# Side-chain replacements in a nanobody directed at a Trm112 family protein

The surface covered by the nanobody was formed by a helix, neighbouring strands and several loops of the target, a Trm112 family protein from Rhodanobacteraceae. All structures and binding effects described here were computed, and experiments might show otherwise.

Target: MDQRLLSLLRCPASQAPLRPLRRDELDALNRTIAAGTATLADGQPWRTPLQAALITEDRARVYRIEDGIPVMLADQAIPTIGLDGPGDA

Starting nanobody: QVQLQESGGGLVQAGGSLRLSCAASGRTSGDFNMGWFRQAPGKEREFVTAIQGIFGSTNYADSVKGRFTISRDNAKNTAYLQMNSLKPEDTAVYYCAGSYALNALIEENFDYWGQGTQVTVSS

Residues are numbered sequentially along each chain, without an antibody numbering scheme. Initially, the binder's CDR2 reached from target Leu21 and the helix at Glu25 and Ala28 across to Ile55, Arg59, Thr80 and Ile81. CDR3 met target Leu29, Thr32, Thr37 to Thr39 and Pro79 to Gly82. Each variant was made from, and compared with, the best design so far.

## 1. A101Y

Adding A101Y to the binder was predicted to make binding tighter. In CDR3, both alanine and tyrosine rested against target Thr37, so the ring may simply have covered that loop residue more fully. The replacement was kept.

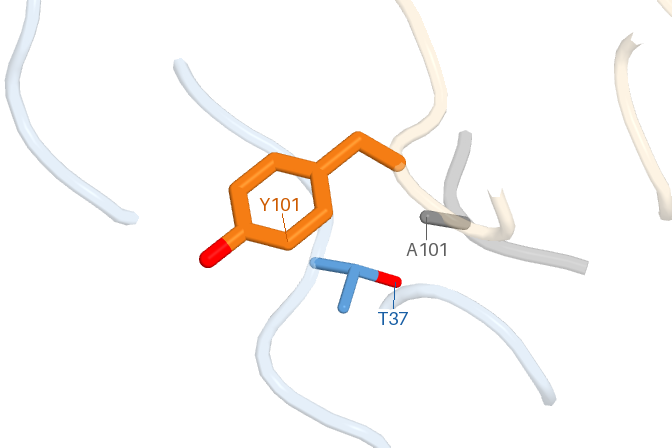
A101Y beside target Thr37, with the old side chain gray, the new one orange and target residues blue. In every panel, a dashed line is a polar contact in that particular model; the discussion ignores those that don't recur across predictions.

## 2. F55W

The modelled interaction between the target and the F55W variant suffered greatly. Phe55 of CDR2 had nestled among target Leu21, Glu25, Ile55, Val62 and Thr80, with a backbone hydrogen bond to Arg59. The variant could not be placed reliably on the target, perhaps because the indole was too large for this site. Phenylalanine was retained.

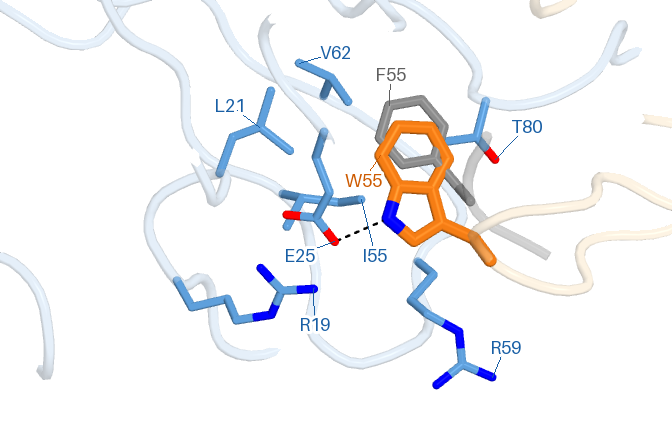
F55W among target Arg19, Leu21, Glu25, Ile55, Arg59, Val62 and Thr80.

## 3. A104P

With A104P, the binder's predicted hold on the target was essentially unchanged. Ala104 of CDR3 had only grazed target Ile81, and proline grazed Gly82. Binder Asp31 lost its salt bridge to target Arg31, and binder Leu105 its contact with Ile81, at no evident net cost. Proline was not adopted.

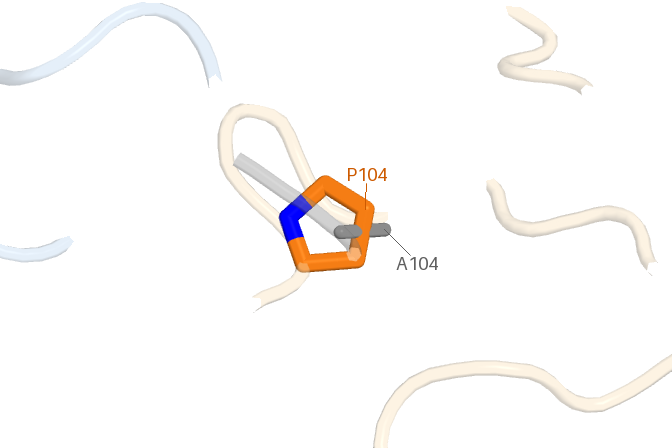
A104P, with no target residue close enough to be drawn.

## 4. L105N

The model of L105N indicated enhanced binding. Leu105 of CDR3 had lain against target Ile81 and Gly82, whereas asparagine kept only the Gly82 contact. The contacts did not explain the gain, although a polar side chain may have suited the loop's backbone better. Asn105 was carried forward.

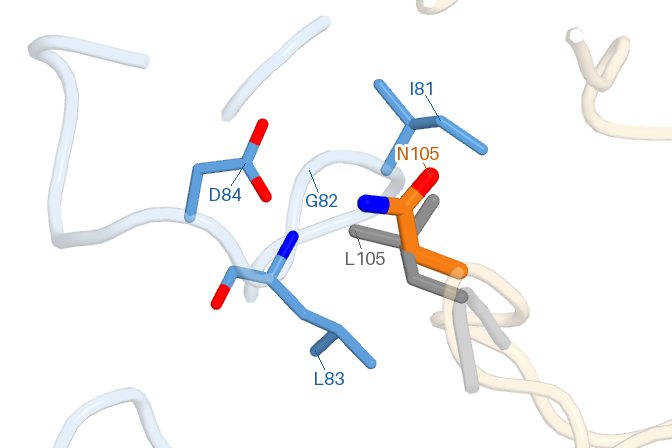
L105N beside target Ile81, Gly82, Leu83 and Asp84.

## 5. D31V

Introducing D31V was expected to make binding much weaker. Asp31 of CDR1 had formed a salt bridge with Arg31 on the target helix, and the variant had no dependable bound arrangement. The missing salt bridge need not have been the cause, since a branched, hydrophobic residue might itself fit poorly at this polar site. The variant was discarded.

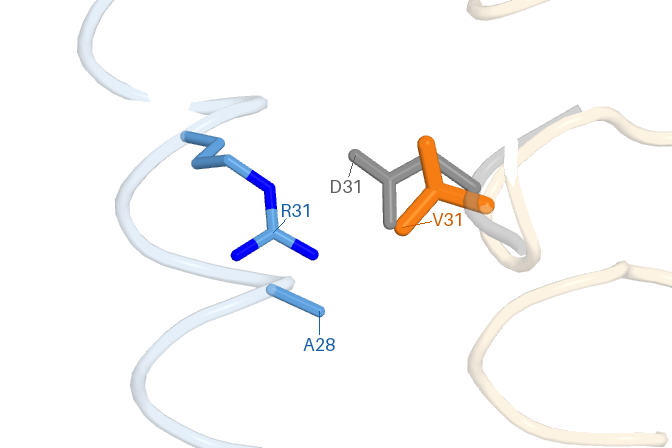
D31V near target Ala28 and Arg31, with the variant laid onto the earlier design's pose.

## 6. N59T

The computed interaction with the target was largely unaffected by N59T. Asn59 of CDR2 had touched target Ile81, but threonine found no consistent partner, and binder Ser57 also lost touch with Ile81. These contacts apparently contributed little. Asparagine remained.

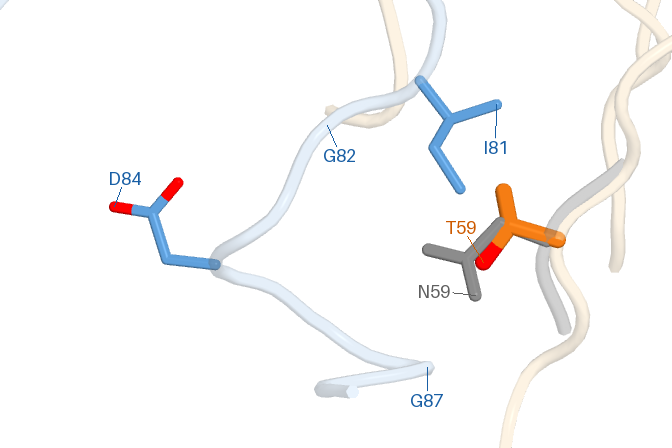
N59T near target Ile81, Gly82, Asp84 and Gly87.

## 7. D31N and Y100L

With D31N and Y100L together, the modelled hold on the target tightened. In CDR1, the salt bridge to target Arg31 gave way to a glancing contact between asparagine and Thr32. In CDR3, the backbone of Tyr100 had hydrogen-bonded to target Thr37, whereas leucine merely brushed Thr32 and Thr37. These losses did not explain the gain, and neither replacement could be credited alone, but the salt bridge was evidently dispensable here. Both were kept.

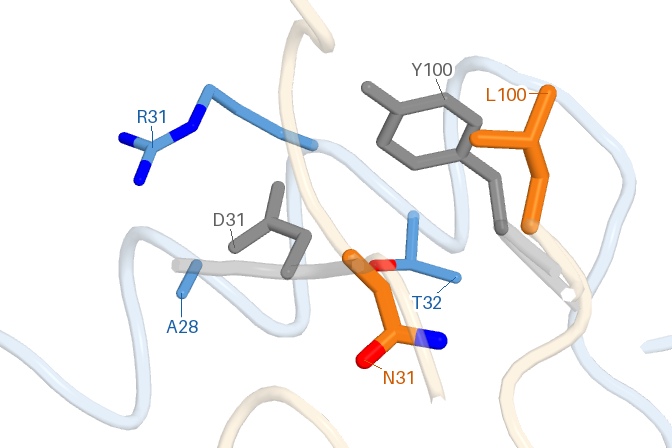
Y100L and D31N with target Ala28, Arg31 and Thr32.

## 8. L102F

L102F appeared, in the model, to impair binding. Leu102 of CDR3 had sat against target Leu29, Thr32 and Ala38, with a hydrogen bond between its backbone and that of Thr37. Phenylalanine preserved these and reached Ile78 and Thr80, while binder Asn103 gained hydrogen bonds to the backbone of target Thr39 and Pro79. However, binder Phe55 parted from target Val62, so the rigid ring may have disturbed the seating of CDR2. Leucine stayed.

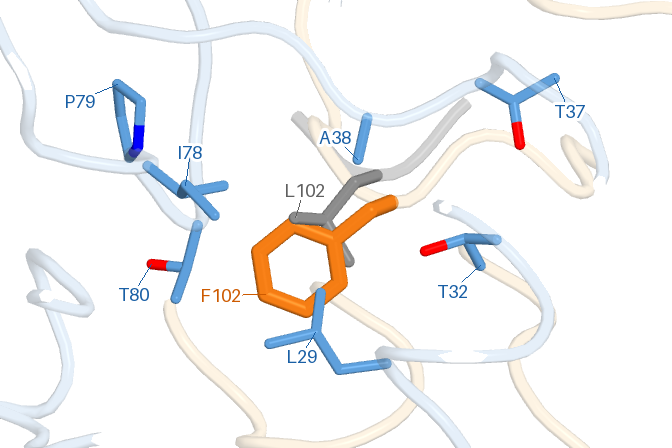
L102F among target Leu29, Thr32, Thr37, Ala38, Ile78, Pro79 and Thr80.

## 9. I54M

Adding I54M was predicted to weaken binding severely. Ile54 of CDR2 had rested on Ala28 of the target helix, and methionine extended to Leu29 as well. Binder Gln52 gained contact with target Ile81, but binder Asn59, Leu102 and Asn105 came away from Ile81, Ala38 and Gly82, respectively. The longer side chain plausibly shifted the whole interface, and it was rejected.

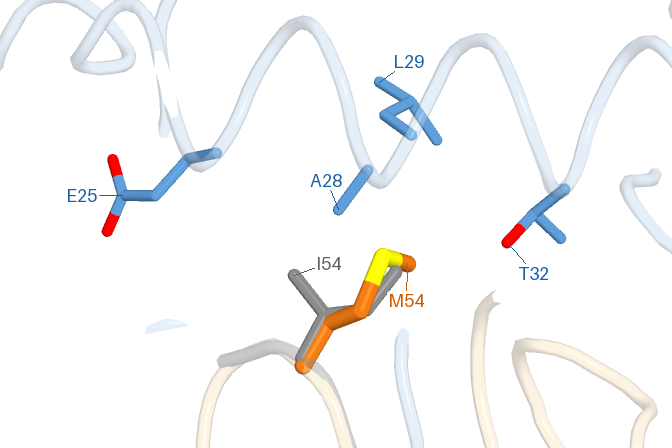
I54M against target Glu25, Ala28, Leu29 and Thr32.

## 10. G30P

The predicted interaction between the target and the G30P variant deteriorated sharply. Gly30 of CDR1 had skimmed target Arg31, and proline made no lasting contact. Although binder Asn31 gained a hydrogen bond to target Thr32, binder Phe55 and Ser57 lost their packing against Val62 and Arg59, respectively. Proline's restricted backbone may have reshaped CDR1 and unsettled the adjacent CDR2. Glycine was retained.

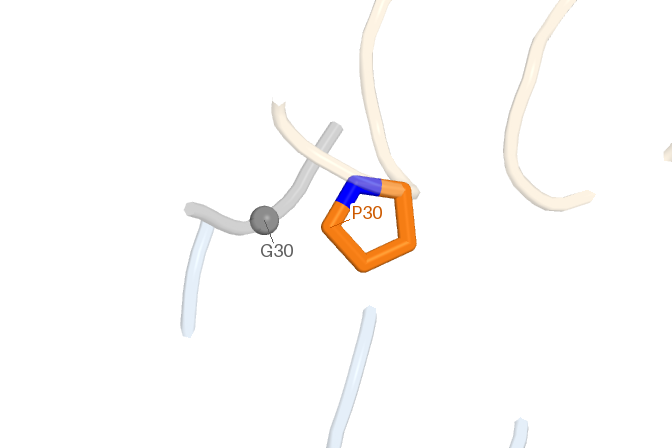
G30P, with the old binder laid onto the new pose and no target residue close enough to be drawn.

## 11. L100E

With L100E, the computed hold on the target stayed about the same. Leucine's light contacts with target Thr32 and Thr37 were exchanged for a backbone hydrogen bond to Thr37. Further hydrogen bonds linked binder Asn31 to target Thr32 and binder Asn103 to Ile81, without net benefit. Tolerance of a charge suggested that this CDR3 side chain was largely exposed. Leu100 remained.

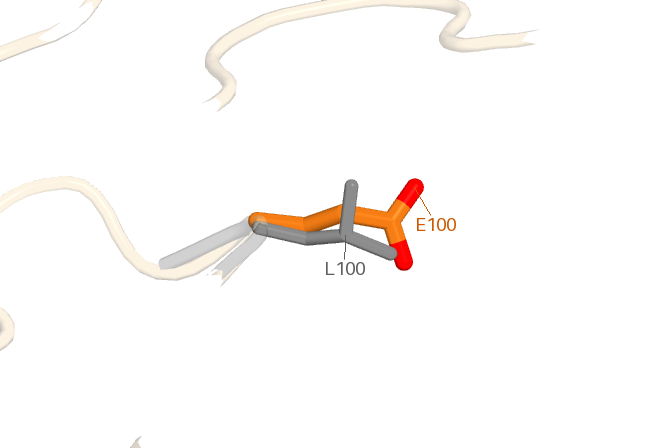
L100E, with no target residue close enough to be drawn.

## 12. I106R

When modelled, I106R appeared to leave binding unaffected. Neither isoleucine nor arginine at this CDR3 position engaged the target consistently, so the added charge probably lacked a stable partner. It was not carried forward.

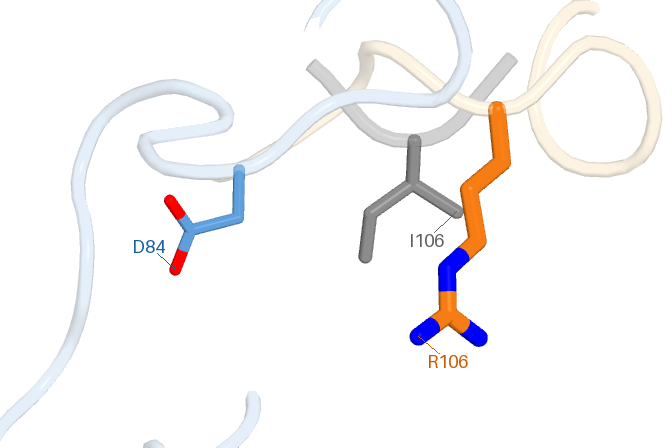
I106R near target Asp84.

## 13. L102M

Introducing L102M was expected to make little difference to binding. Methionine kept leucine's contacts with target Leu29 and Thr32 and the backbone bond to Thr37, while trading Ala38 for Ile78. Binder Ser29 and Asn31 gained backbone hydrogen bonds to target Arg31 and Thr32, respectively. A flexible hydrophobic chain seemed to fit where the aromatic ring had been costly, but leucine was retained.

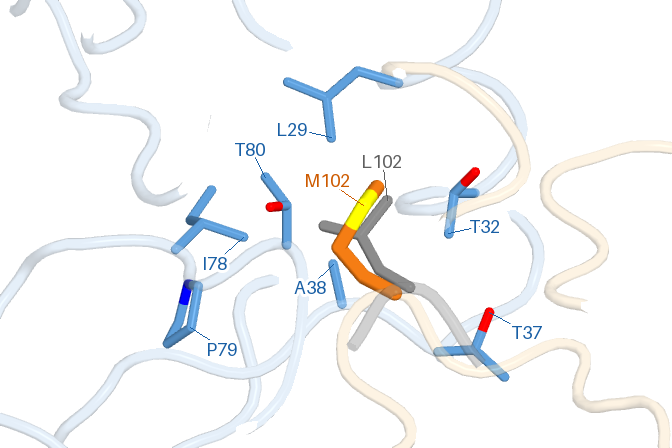
L102M among target Leu29, Thr32, Thr37, Ala38, Ile78, Pro79 and Thr80.

## 14. N105S

The modelled interaction with the target benefited from N105S. Asparagine, in the best design so far, lay against target Ile81 and Gly82. Serine kept both contacts and added a hydrogen bond to the Gly82 backbone, which its short hydroxyl-bearing side chain was probably better placed to reach. Ser105 was adopted.

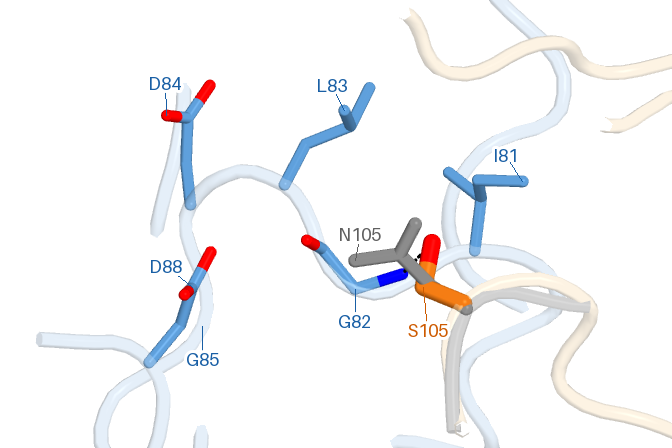
N105S beside target Ile81, Gly82, Leu83, Asp84, Gly85 and Asp88.

## 15. A104P

With A104P on the Ser105 background, the predicted hold on the target loosened. The backbone of binder Ala104 had by now formed a hydrogen bond with that of target Thr80. Proline, which has no amide hydrogen, lost this bond and only skirted Gly82 and Leu83, and the bond from binder Ser105 to Gly82 also disappeared. Variant 3 had neither bond to lose, which may explain its neutral result. Alanine stayed.

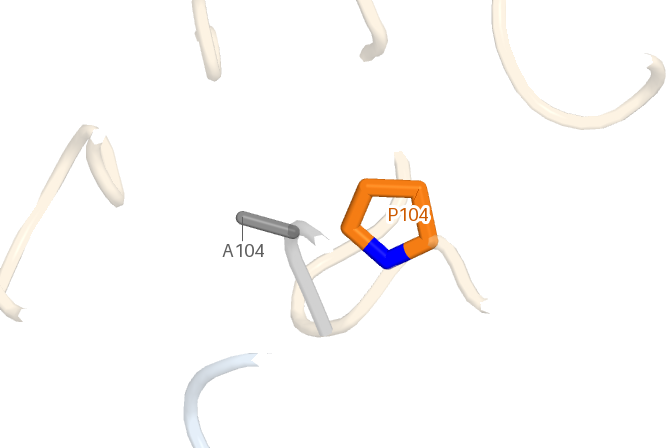
A104P, with the old binder laid onto the new pose and no target residue close enough to be drawn.

## 16. G56A

In the model, G56A appeared to impair binding greatly. Glycine and alanine alike made only marginal contact with target Arg59. Yet binder Phe55 lost target Val62, and the hydrogen bonds from binder Ala104 to Thr80 and from Ser105 to Gly82 were broken. This CDR2 turn may have required a backbone conformation accessible mainly to glycine, which was retained.

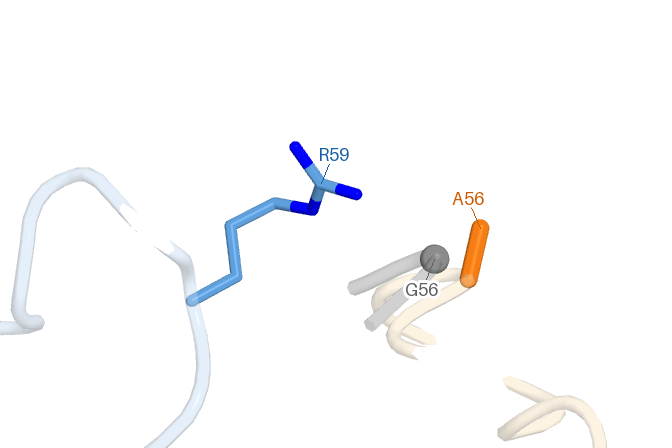
G56A beside target Arg59.

## 17. N59T and A104P

Adding N59T and A104P together was predicted to make binding weaker. Asn59 had packed against target Ile81, whereas threonine only brushed Ile81 to Leu83, and binder Ser57 lost Ile81 too. Proline again grazed Gly82 and Leu83, and the hydrogen bonds from binder positions 104 and 105 were lost. Because A104P alone had been detrimental on this background, it probably sufficed to explain the decline. Neither replacement was kept.

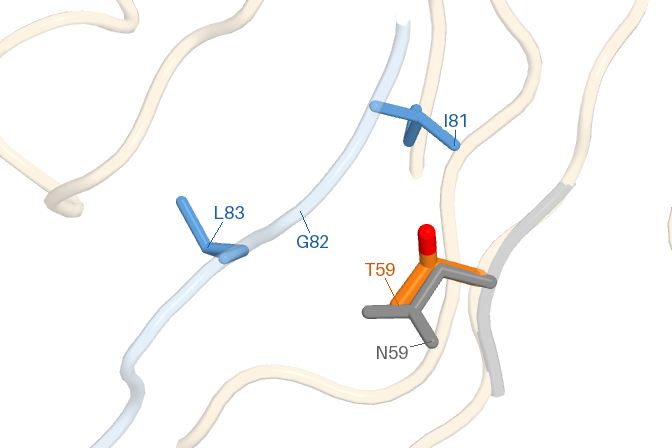
N59T near target Ile81, Gly82 and Leu83.

## What the predictions favoured

The best design overall was variant 14, which differed from the start by D31N, Y100L, A101Y and L105S. Its predicted binding was far better than that of the starting nanobody, and its interface was modelled with confidence.

Final nanobody: QVQLQESGGGLVQAGGSLRLSCAASGRTSGNFNMGWFRQAPGKEREFVTAIQGIFGSTNYADSVKGRFTISRDNAKNTAYLQMNSLKPEDTAVYYCAGSLYLNASIEENFDYWGQGTQVTVSS

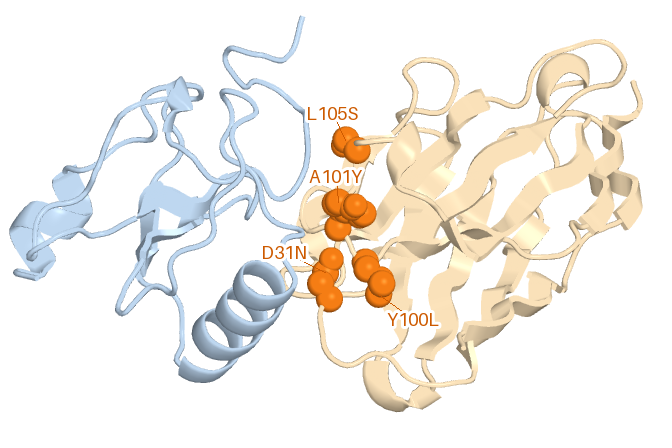
The final complex, with the target pale blue, the binder pale orange and side chains that differ from the start as orange spheres.

The predictions favoured closely fitted hydrophobic residues at the centre of the interface: binder Phe55 among target Leu21, Ile55 and Val62, Ile54 on Ala28, and leucine or methionine at 102 against Leu29 and Thr32. Around these, they favoured binder Tyr101 over target Thr37, and Ala104 and a small, polar Ser105 hydrogen-bonded to the backbone of Thr80 and Gly82. Binder position 31 accepted aspartate or asparagine, while 59, 100 and 106 tolerated the alternatives tried singly.

They argued against tryptophan at binder position 55, methionine at 54, phenylalanine at 102, valine at 31, the replacements tried at Gly30 and Gly56, and proline at 104 once its backbone bond had formed. In these models, preserving the fit of both CDR2 and CDR3 mattered more than adding contacts.